Engineer: A proline on an exposed loop catches my eye on this target. It's a rigid, greasy bump, and two side chains from our starting nanobody already rest against it. Here are the chains.

Target, a response regulator from a Deltaproteobacteria bacterium: MTTTTAEATILVVDDDADCRTILGHLLERSGYHTRRAASGEEAVRIALAEPIDVILLDVMMPGMDGFAVCEALHQAGKRIPIILLTARDDIDVRLEGMHRGVSEFLTKPINRIELLARVRAQLHIRDLARQLERVEGNLQALGHRTAPRS
Binder, the starting nanobody: QVQLQESGGGLVQAGGSLRLSCAASGNVDNLLEYGWYRQAPGKERELVASILVDVLTKYADSVKGRFTISRDNAKNTVYLQMNSLKPEDTAVYYCAATEQIYNPSGMPKPSDFDYWGQGTQVTVSS

Backbone model:
Amino acid sequence: MTTTTAEATILVVDDDADCRTILGHLLERSGYHTRRAASGEEAVRIALAEPIDVILLDVMMPGMDGFAVCEALHQAGKRIPIILLTARDDIDVRLEGMHRGVSEFLTKPINRIELLARVRAQLHIRDLARQLERVEGNLQALGHRTAPRS
Amino acid sequence: QVQLQESGGGLVQAGGSLRLSCAASGNVDNLLEYGWYRQAPGKERELVASILVDVLTKYADSVKGRFTISRDNAKNTVYLQMNSLKPEDTAVYYCAATEQIYNPSGMPKPSDFDYWGQGTQVTVSS
Repeated sequence: MTTTTAEATILVVDDDADCRTILGHLLERSGYHTRRAASGEEAVRIALAEPIDVILLDVMMPGMDGFAVCEALHQAGKRIPIILLTARDDIDVRLEGMHRGVSEFLTKPINRIELLARVRAQLHIRDLARQLERVEGNLQALGHRTAPRS
Repeated sequence: QVQLQESGGGLVQAGGSLRLSCAASGNVDNLLEYGWYRQAPGKERELVASILVDVLTKYADSVKGRFTISRDNAKNTVYLQMNSLKPEDTAVYYCAATEQIYNPSGMPKPSDFDYWGQGTQVTVSS
């Protein structure tokens, strides 16, 4: 399903109830729909069962942490853009995210402009990727229909 | 640039009420958290109340049930309603604001705030 910024659903994942509430409210005031998960396990279940356009994901959670969520979704074939929320200037977290194929990082503390810019960028990248798939499909269909003589 | 201007301080008898106001002006659209802090002579500045994204409020234990923080978005103004005032509430009260979300589950620290007002004196007499 192709969605515009105004229709997109963001999954907010944080074991801290106040953080989930604040981030969800901020995104909803900006026109996004939100789903909220209190754990990595819940996040994976929601992302596998429902259409989610972007995941906003805290790294440090008990049990299934943010990196484990990334890996579980990758293994399940889900290609949802993930923005990891991380402590400022943590190079080890950034390196680990790169190994796990994380789409983007957002360093705490978070401001409105930076958060929304990251989300919009990921939605734009997803839309371009879908557009490319349509073009490639059209070219393959044309090649099939125009096979040369001899 | 943001400027914060407090008003509403003054002298009041114990048991009385005051309402402090903090008017925010300048580039205020990205402010996310407001706080009221107070500082009594010889003491460190301490949090009184905060409001984050107009939803999450926090209060110092010493003021819970007596003080209420609220915000009027149309006026870009934050209020502190102070009821049942005690002599221990005597202090300079400061309004603070920031564009950042640091730690929603914790109490905001003075270092979390980028903008500060000049302060307004509240004096509670016996």

What should I know before we change anything?

Analyst: Residues are numbered sequentially along each chain, not by an antibody scheme. Every call on binding here is a prediction that rests on how a modeled interface is judged, and the structures are computed too; nothing is measured.

The proline is the target's Pro109. Beside it lie Ile110 and Asn111, then Arg112 and Ile113. The rest of the site is a helix offering Asp18, Cys19, Thr21, Ile22, His25, Leu26 and Arg29, with Asp16 on a loop nearby. So the surface is a greasy strip with charges around it. The binder meets it with all three CDRs: Gln100 and Tyr102 of CDR3 lie on Pro109, while Asp54 of CDR2 forms a salt bridge with Arg29.

Engineer: Start at the proline, then. The first trial is Y102M, in CDR3. Tyr102 lies against the target's Pro109. Does a flexible greasy chain do the same job?

Analyst: The change is predicted to be strongly damaging, so the parent stays as it is. Met102 only grazes Pro109, and the binder's Leu32, in CDR1, loses its contact with the target's Asn111. A likely reason is that methionine lacks the flat aromatic ring that tyrosine lays on the proline.

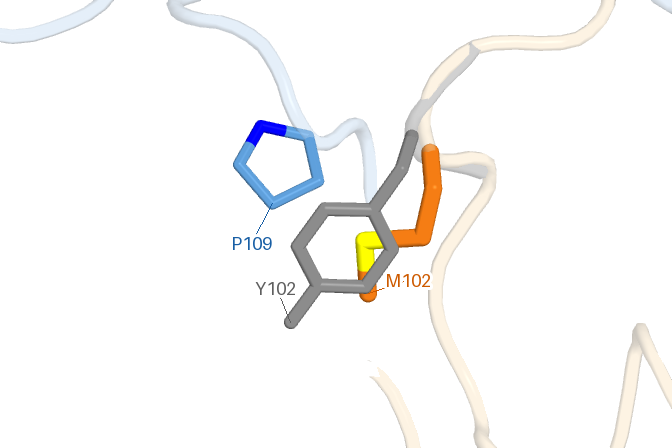
The binder's Y102M change beside the target's Pro109, with the old side chain in gray, the new one in orange and the target in blue. The close-ups each come from a single predicted structure, whose polar contacts are dashed; the text goes by what most predictions agree on, which may be fewer bonds.

Engineer: The next trial joins D54N in CDR2 with I101K in CDR3. Asp54 holds the salt bridge with the target's Arg29. Ile101 sits against the target's Ile22 and Ile110, and its backbone hydrogen-bonds to the backbone of Ile110. What happens when both change?

Analyst: Together they are predicted to be severely harmful, and the parent is kept. The model gives no dependable placement for either new residue, so there are no new contacts to read. Asn54 has no charge to offer Arg29, and Lys101 brings a charge to a greasy spot. Either could plausibly hurt, and the pair can't be separated.

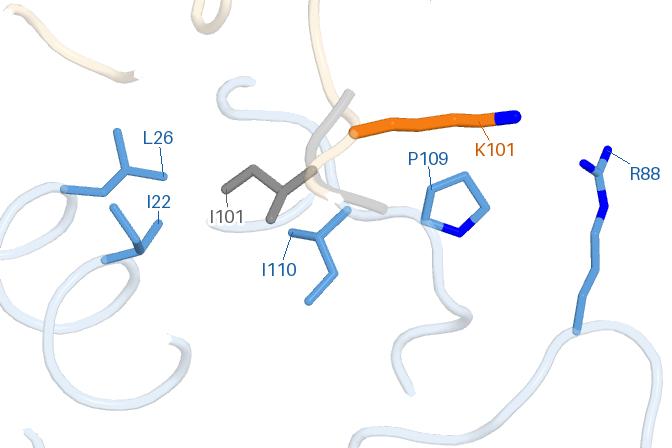
The I101K change in the binder, laid onto the earlier design's pose, near the target's Ile22, Leu26, Arg88, Pro109 and Ile110.

Engineer: Now I101T with S105A, both in CDR3. Ile101 has the contacts I just described, and Ser105 hydrogen-bonds to the target's Asp16. Is threonine close enough to isoleucine?

Analyst: This pair, too, is predicted to be highly damaging. The parent is unchanged. Again the modeled pose is too uncertain to assign contacts to Thr101 or Ala105. Threonine is smaller and more polar than isoleucine, which may suit Ile22 and Ile110 less well, but the loss of the serine's hydroxyl is mixed into the same result.

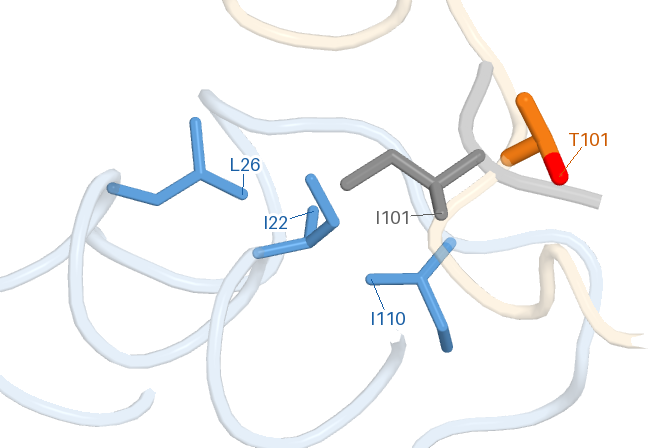
The binder's I101T change, shown with the target's Ile22, Leu26 and Ile110.

Engineer: Then let's keep position 101 greasy. This trial is I101M with D54S. The old residues are the same Ile101, on Ile22 and Ile110, and the same Asp54, paired with the target's Arg29.

Analyst: Greasy or not, the combination is predicted to be badly harmful, and the parent stands. Neither Met101 nor Ser54 settles into a trustworthy position. Serine carries no charge for Arg29, which may be part of the cost, though the trial doesn't say which change matters more.

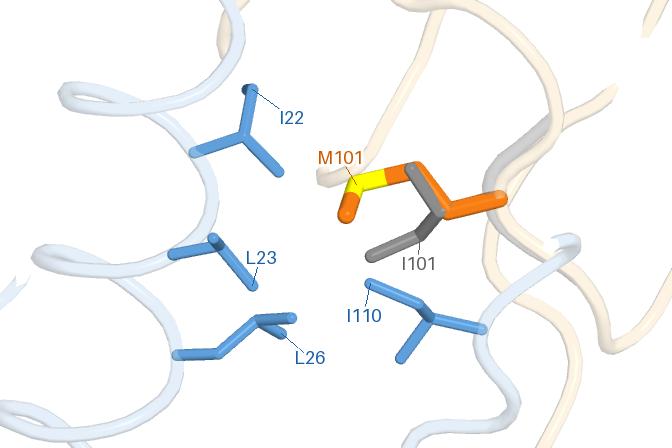
The I101M change in the binder, with the target's Ile22, Leu23, Leu26 and Ile110.

Engineer: A single change next: Q100D, in CDR3. Gln100 lies against the target's Pro109. The new side chain is shorter and negatively charged.

Analyst: Q100D is predicted to be heavily damaging, so Gln100 remains in the parent. No reliable contacts can be read for Asp100. A charged group has little to gain from a greasy proline, which is a reasonable inference for the loss.

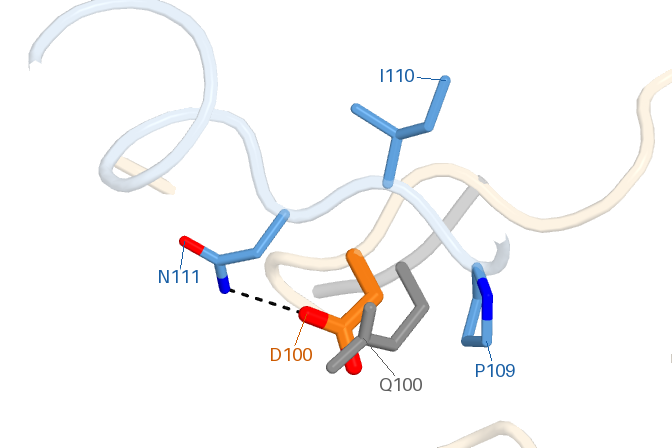
The binder's Q100D change, near the target's Pro109, Ile110 and Asn111.

Engineer: This trial pairs V53D in CDR2 with S105N in CDR3. Val53 rests on the target's Ile22 and His25, and Ser105 hydrogen-bonds to Asp16. Could an aspartate at 53 find Arg29?

Analyst: It does find it, yet the pair is predicted to be strongly harmful and isn't carried forward. Asp53 keeps its contact with Ile22 and His25 and adds a salt bridge with the target's Arg29. Asn105 touches Asp16 and hydrogen-bonds to it through its own backbone. The one listed loss is between the binder's Leu32 and the target's Asn111. These contacts don't account for so large a drop. It's a useful warning that a new salt bridge doesn't guarantee a better prediction.

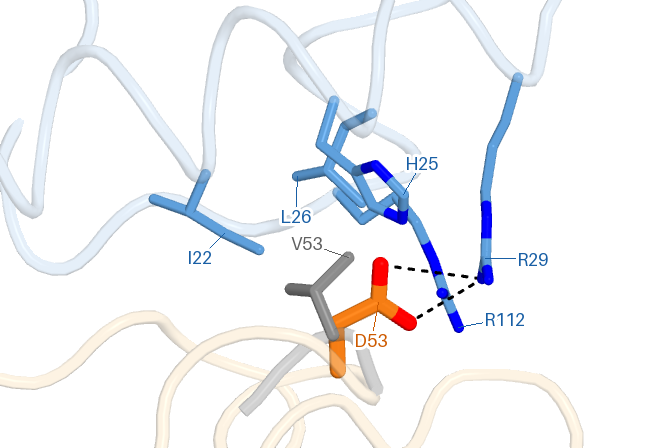
The V53D change in the binder, with the target's Ile22, His25, Leu26, Arg29 and Arg112.

Engineer: Back to the other pair of positions, with D54G and I101F. Asp54 still bridges to the target's Arg29, and Ile101 still sits on Ile22 and Ile110. Does a big aromatic help at 101?

Analyst: Not in this pairing, which is predicted to be deeply damaging. The parent doesn't move. The model is unsure where Gly54 and Phe101 go. Glycine has no side chain to reach Arg29, so a lost charge pair is one plausible cause; phenylalanine's extra bulk is another.

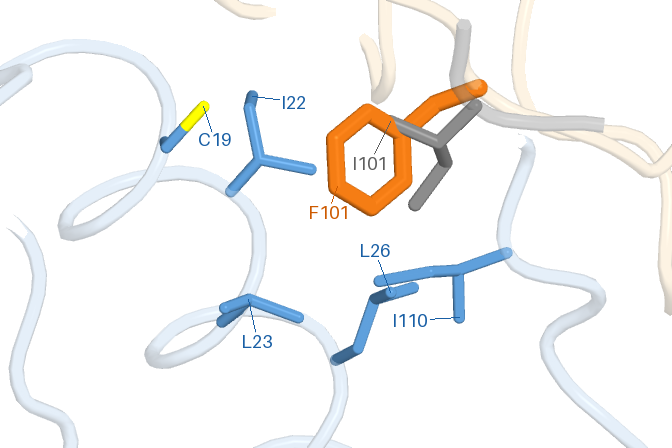
The binder's I101F change, shown with the target's Cys19, Ile22, Leu23, Leu26 and Ile110.

Engineer: Here's an odd one: G106K, late in CDR3. Gly106 has no lasting contact with the target at all. Does a lysine there matter?

Analyst: It's predicted to be helpful, and G106K joins the parent. Yet Lys106 has no lasting contact with the target either. The contacts simply don't explain the gain, so it's best recorded as an unexplained improvement.

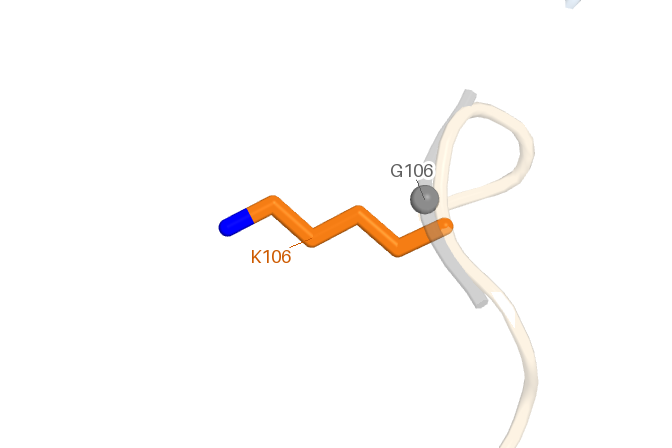
The G106K change in the binder, where no target residue is close enough to be drawn.

Engineer: On that new parent, the trial is D54Q with I101P. The old roles haven't changed: Asp54 pairs with the target's Arg29, and Ile101 covers Ile22 and Ile110 while bonding backbone to backbone with Ile110.

Analyst: The two changes are predicted to be very harmful together, and the parent keeps Asp54 and Ile101. Neither Gln54 nor Pro101 has a placement worth interpreting. Glutamine is polar but neutral, so it can't replace the charge that faces Arg29. The proline may also contribute, and the trial can't tell them apart.

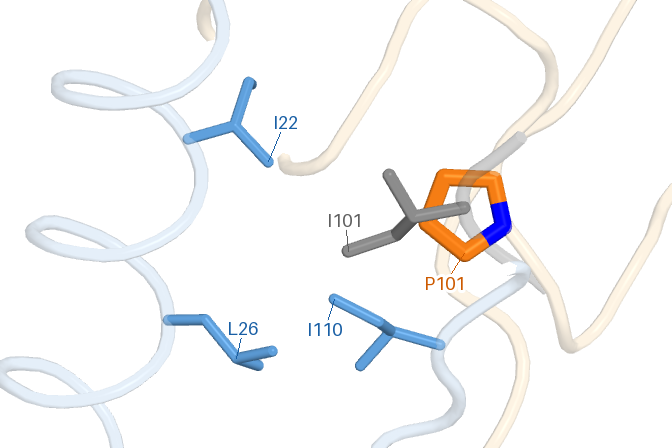
The binder's I101P change, laid onto the earlier design's pose, near the target's Ile22, Leu26 and Ile110.

Engineer: Next come N30G in CDR1 and Y102R in CDR3. In the current parent, Asn30 hydrogen-bonds to the target's Arg112 and rests on Ile113. Tyr102 is still on Pro109.

Analyst: That trial is predicted to be severely damaging, and neither change is kept. No firm contacts emerge for Gly30 or Arg102. Glycine gives up the asparagine side chain, and arginine gives up the aromatic ring over Pro109. Both are plausible costs, with no way to divide the blame.

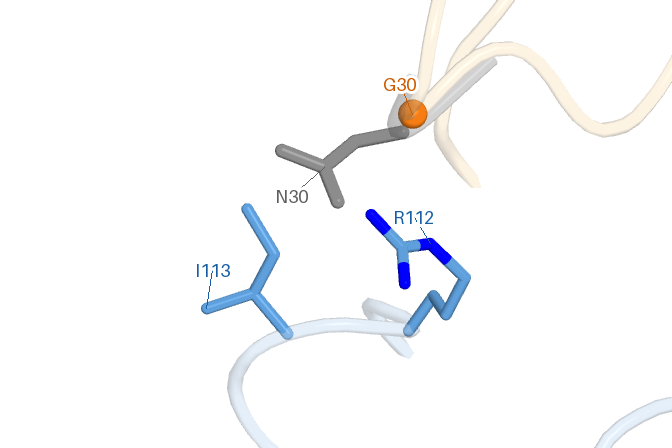
The N30G change in the binder, with the target's Arg112 and Ile113.

Engineer: Now CDR1 alone, with L32F. Leu32 touches the target's Asn111 and Arg112. Phenylalanine is greasy as well, only larger.

Analyst: The larger side chain is predicted to be strongly harmful, so Leu32 stays in the parent. Phe32 has no dependable modeled position. Size is the likeliest difference: the ring may be too bulky for this spot.

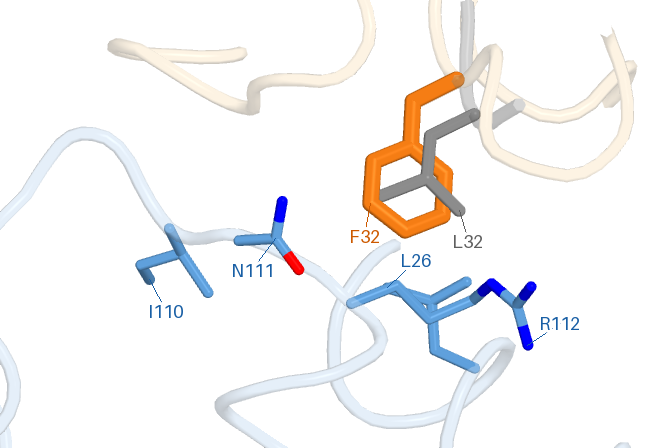
The binder's L32F change, near the target's Leu26, Ile110, Asn111 and Arg112.

Engineer: This trial shrinks one residue and enlarges another: V53G in CDR2 and Q100W in CDR3. Val53 now lies on the target's Ile22, His25 and Leu26, and its backbone hydrogen-bonds to His25. Gln100 touches only Pro109.

Analyst: The pair is predicted to be advantageous, and both changes enter the parent. Gly53 keeps the backbone hydrogen bond to His25, while Trp100 spreads over Pro109, Ile110 and Asn111. Elsewhere in the binder, Leu32 reaches the target's Leu26, Asp54 adds a hydrogen bond to His25, and Val55 meets Thr21. Ile101 loses its side-chain contact with Ile110. Tryptophan's broad aromatic surface probably suits the proline, but the trial doesn't isolate it from the glycine.

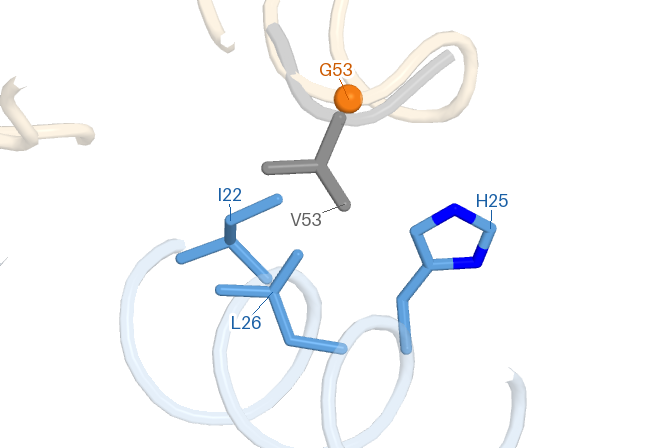
The V53G change in the binder, with the target's Ile22, His25 and Leu26.

Engineer: Position 32 again, this time L32I. Leu32 currently rests on the target's Leu26 and Arg112. It's the same size, just branched differently.

Analyst: L32I is predicted to be helpful, and it becomes part of the parent. Surprisingly, Ile32 makes only light contact with Leu26 and Arg112. Meanwhile the binder's Ile101 regains its contact with the target's Ile110. That may contribute, but the contacts don't fully explain the gain.

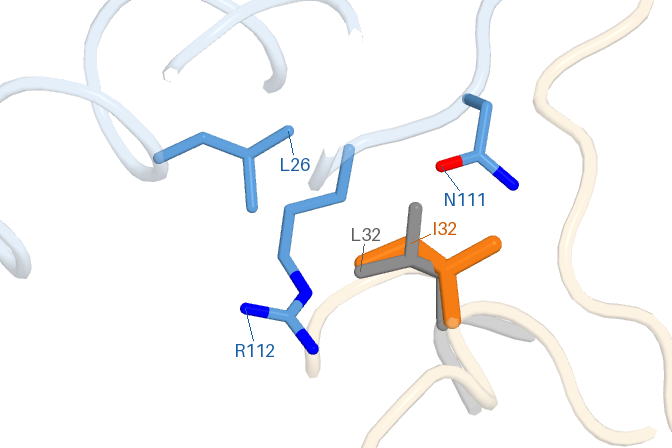
The binder's L32I change, shown with the target's Leu26, Asn111 and Arg112.

Engineer: With that parent, try G53N in CDR2 and S105G in CDR3. Gly53 offers its backbone hydrogen bond to the target's His25, and Ser105 has its hydrogen bond to Asp16.

Analyst: The pair is predicted to be harmless, with no real shift either way, so the parent is left alone. Asn53 hydrogen-bonds to His25 and also touches Leu26. Gly105 comes only lightly near Asp16 and Asp18. The binder's Leu56 gains Ile22, while Val55 loses Thr21. Small gains and losses may be offsetting each other.

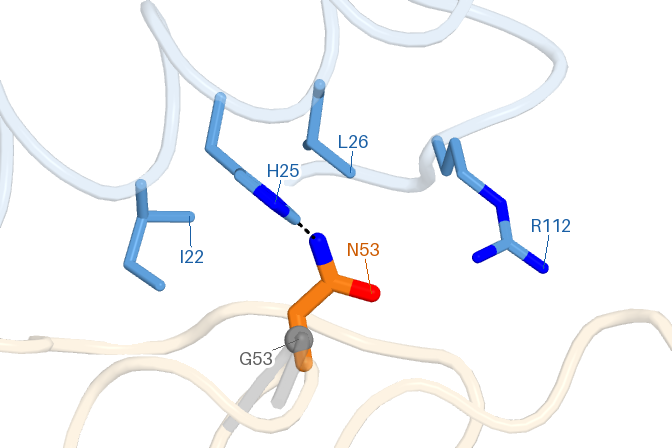
The G53N change in the binder, near the target's Ile22, His25, Leu26 and Arg112.

Engineer: What about something greasy at 53? The trial is G53I with P104N. Gly53 has that backbone bond to His25, and Pro104, in CDR3, rests on the target's Asp18, Cys19 and Ile22.

Analyst: Those two changes are predicted to be severely damaging, and the parent holds. Ile53 covers plenty: Ile22, His25, Leu26 and Arg29. But Asn104 has only slight contact with Asp18 and Cys19. Val55 and Leu56 of the binder both lose Thr21, though Leu56 gains Ile22, and the binder's Lys58 loses a salt bridge with the target's Asp18. The polar asparagine may serve this spot less well than proline, but the bulk at 53 changes at the same time.

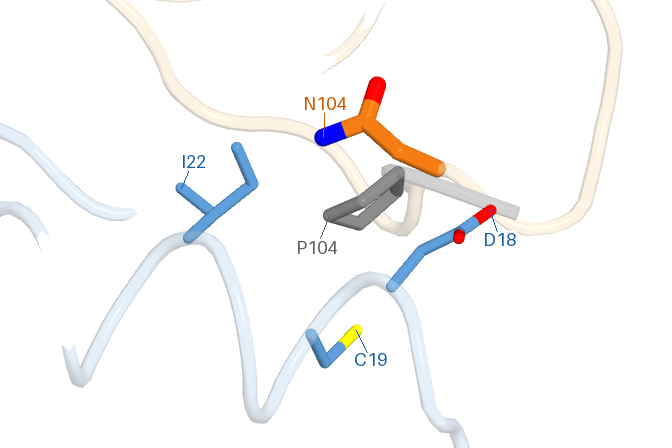
The binder's P104N change, with the target's Asp18, Cys19 and Ile22.

Engineer: Then back to the proline, with Y102L alone. Tyr102 lies on the target's Pro109, and leucine could still cover it.

Analyst: Leu102 does cover it, yet the change is predicted to be harmful, a clear loss though not among the steepest. The parent keeps Tyr102. Besides the contact with Pro109 that survives, the binder's Lys58 loses its salt bridge with the target's Asp18. The missing aromatic ring is again a plausible reason.

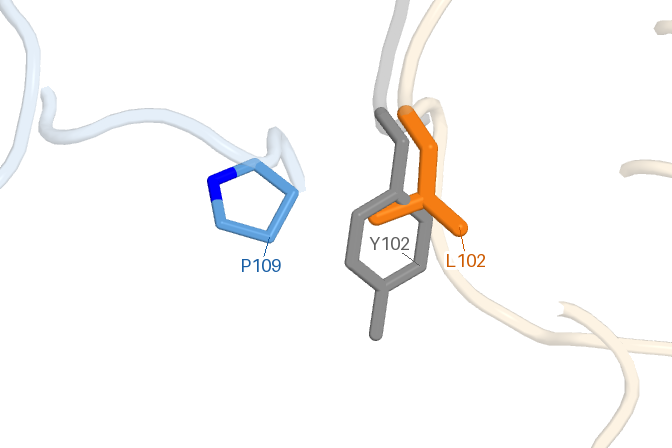
The Y102L change in the binder, beside the target's Pro109.

Engineer: So which design stands at the end, and how does it differ from the start?

Analyst: The best is the parent carrying L32I, V53G, Q100W and G106K. It is predicted to bind far better than the starting design, and its modeled interface is a confident one.

Final binder: QVQLQESGGGLVQAGGSLRLSCAASGNVDNLIEYGWYRQAPGKERELVASILGDVLTKYADSVKGRFTISRDNAKNTVYLQMNSLKPEDTAVYYCAATEWIYNPSKMPKPSDFDYWGQGTQVTVSS

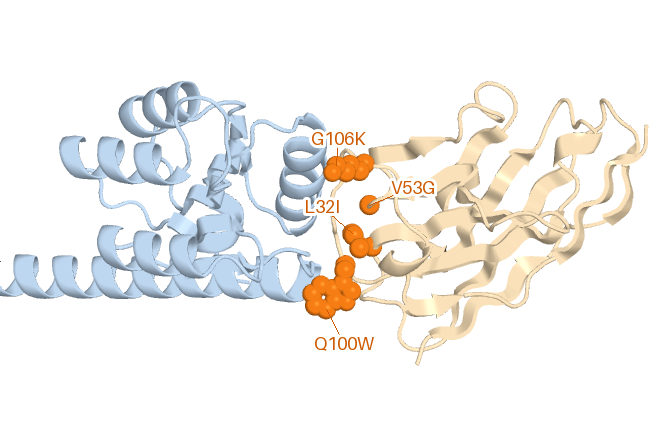
The whole final complex, with the target in pale blue, the binder in pale orange and the side chains that differ from the start as orange spheres.

Engineer: What does this target want from a binder, then?

Analyst: At Pro109, the predictions favor aromatic side chains. Tyr102 outdoes methionine and leucine in single changes, and arginine fails there alongside another change. At 100, aspartate is damaging alone, while tryptophan arrives with an improvement it shares with V53G.

Next, keep Ile101 against Ile22 and Ile110, and Asp54 opposite Arg29. Every trial that replaces either one fails badly, but always in a pair, so the weight of each remains uncertain. Position 32 favors a compact greasy residue: isoleucine helps and phenylalanine hurts.

Position 53 seems to work when small or modestly polar, since glycine and asparagine both appear in acceptable pairs. Aspartate and isoleucine appear only in failing ones, despite good-looking contacts. Pro104 is worth keeping on Asp18, Cys19 and Ile22, though its one replacement is also confounded. Ser105's bond to Asp16 looks less essential, as glycine is tolerated there alongside G53N.

Above all, avoid putting charge against the greasy strip, and don't judge a change by its contacts alone. G106K improves the prediction without touching the target.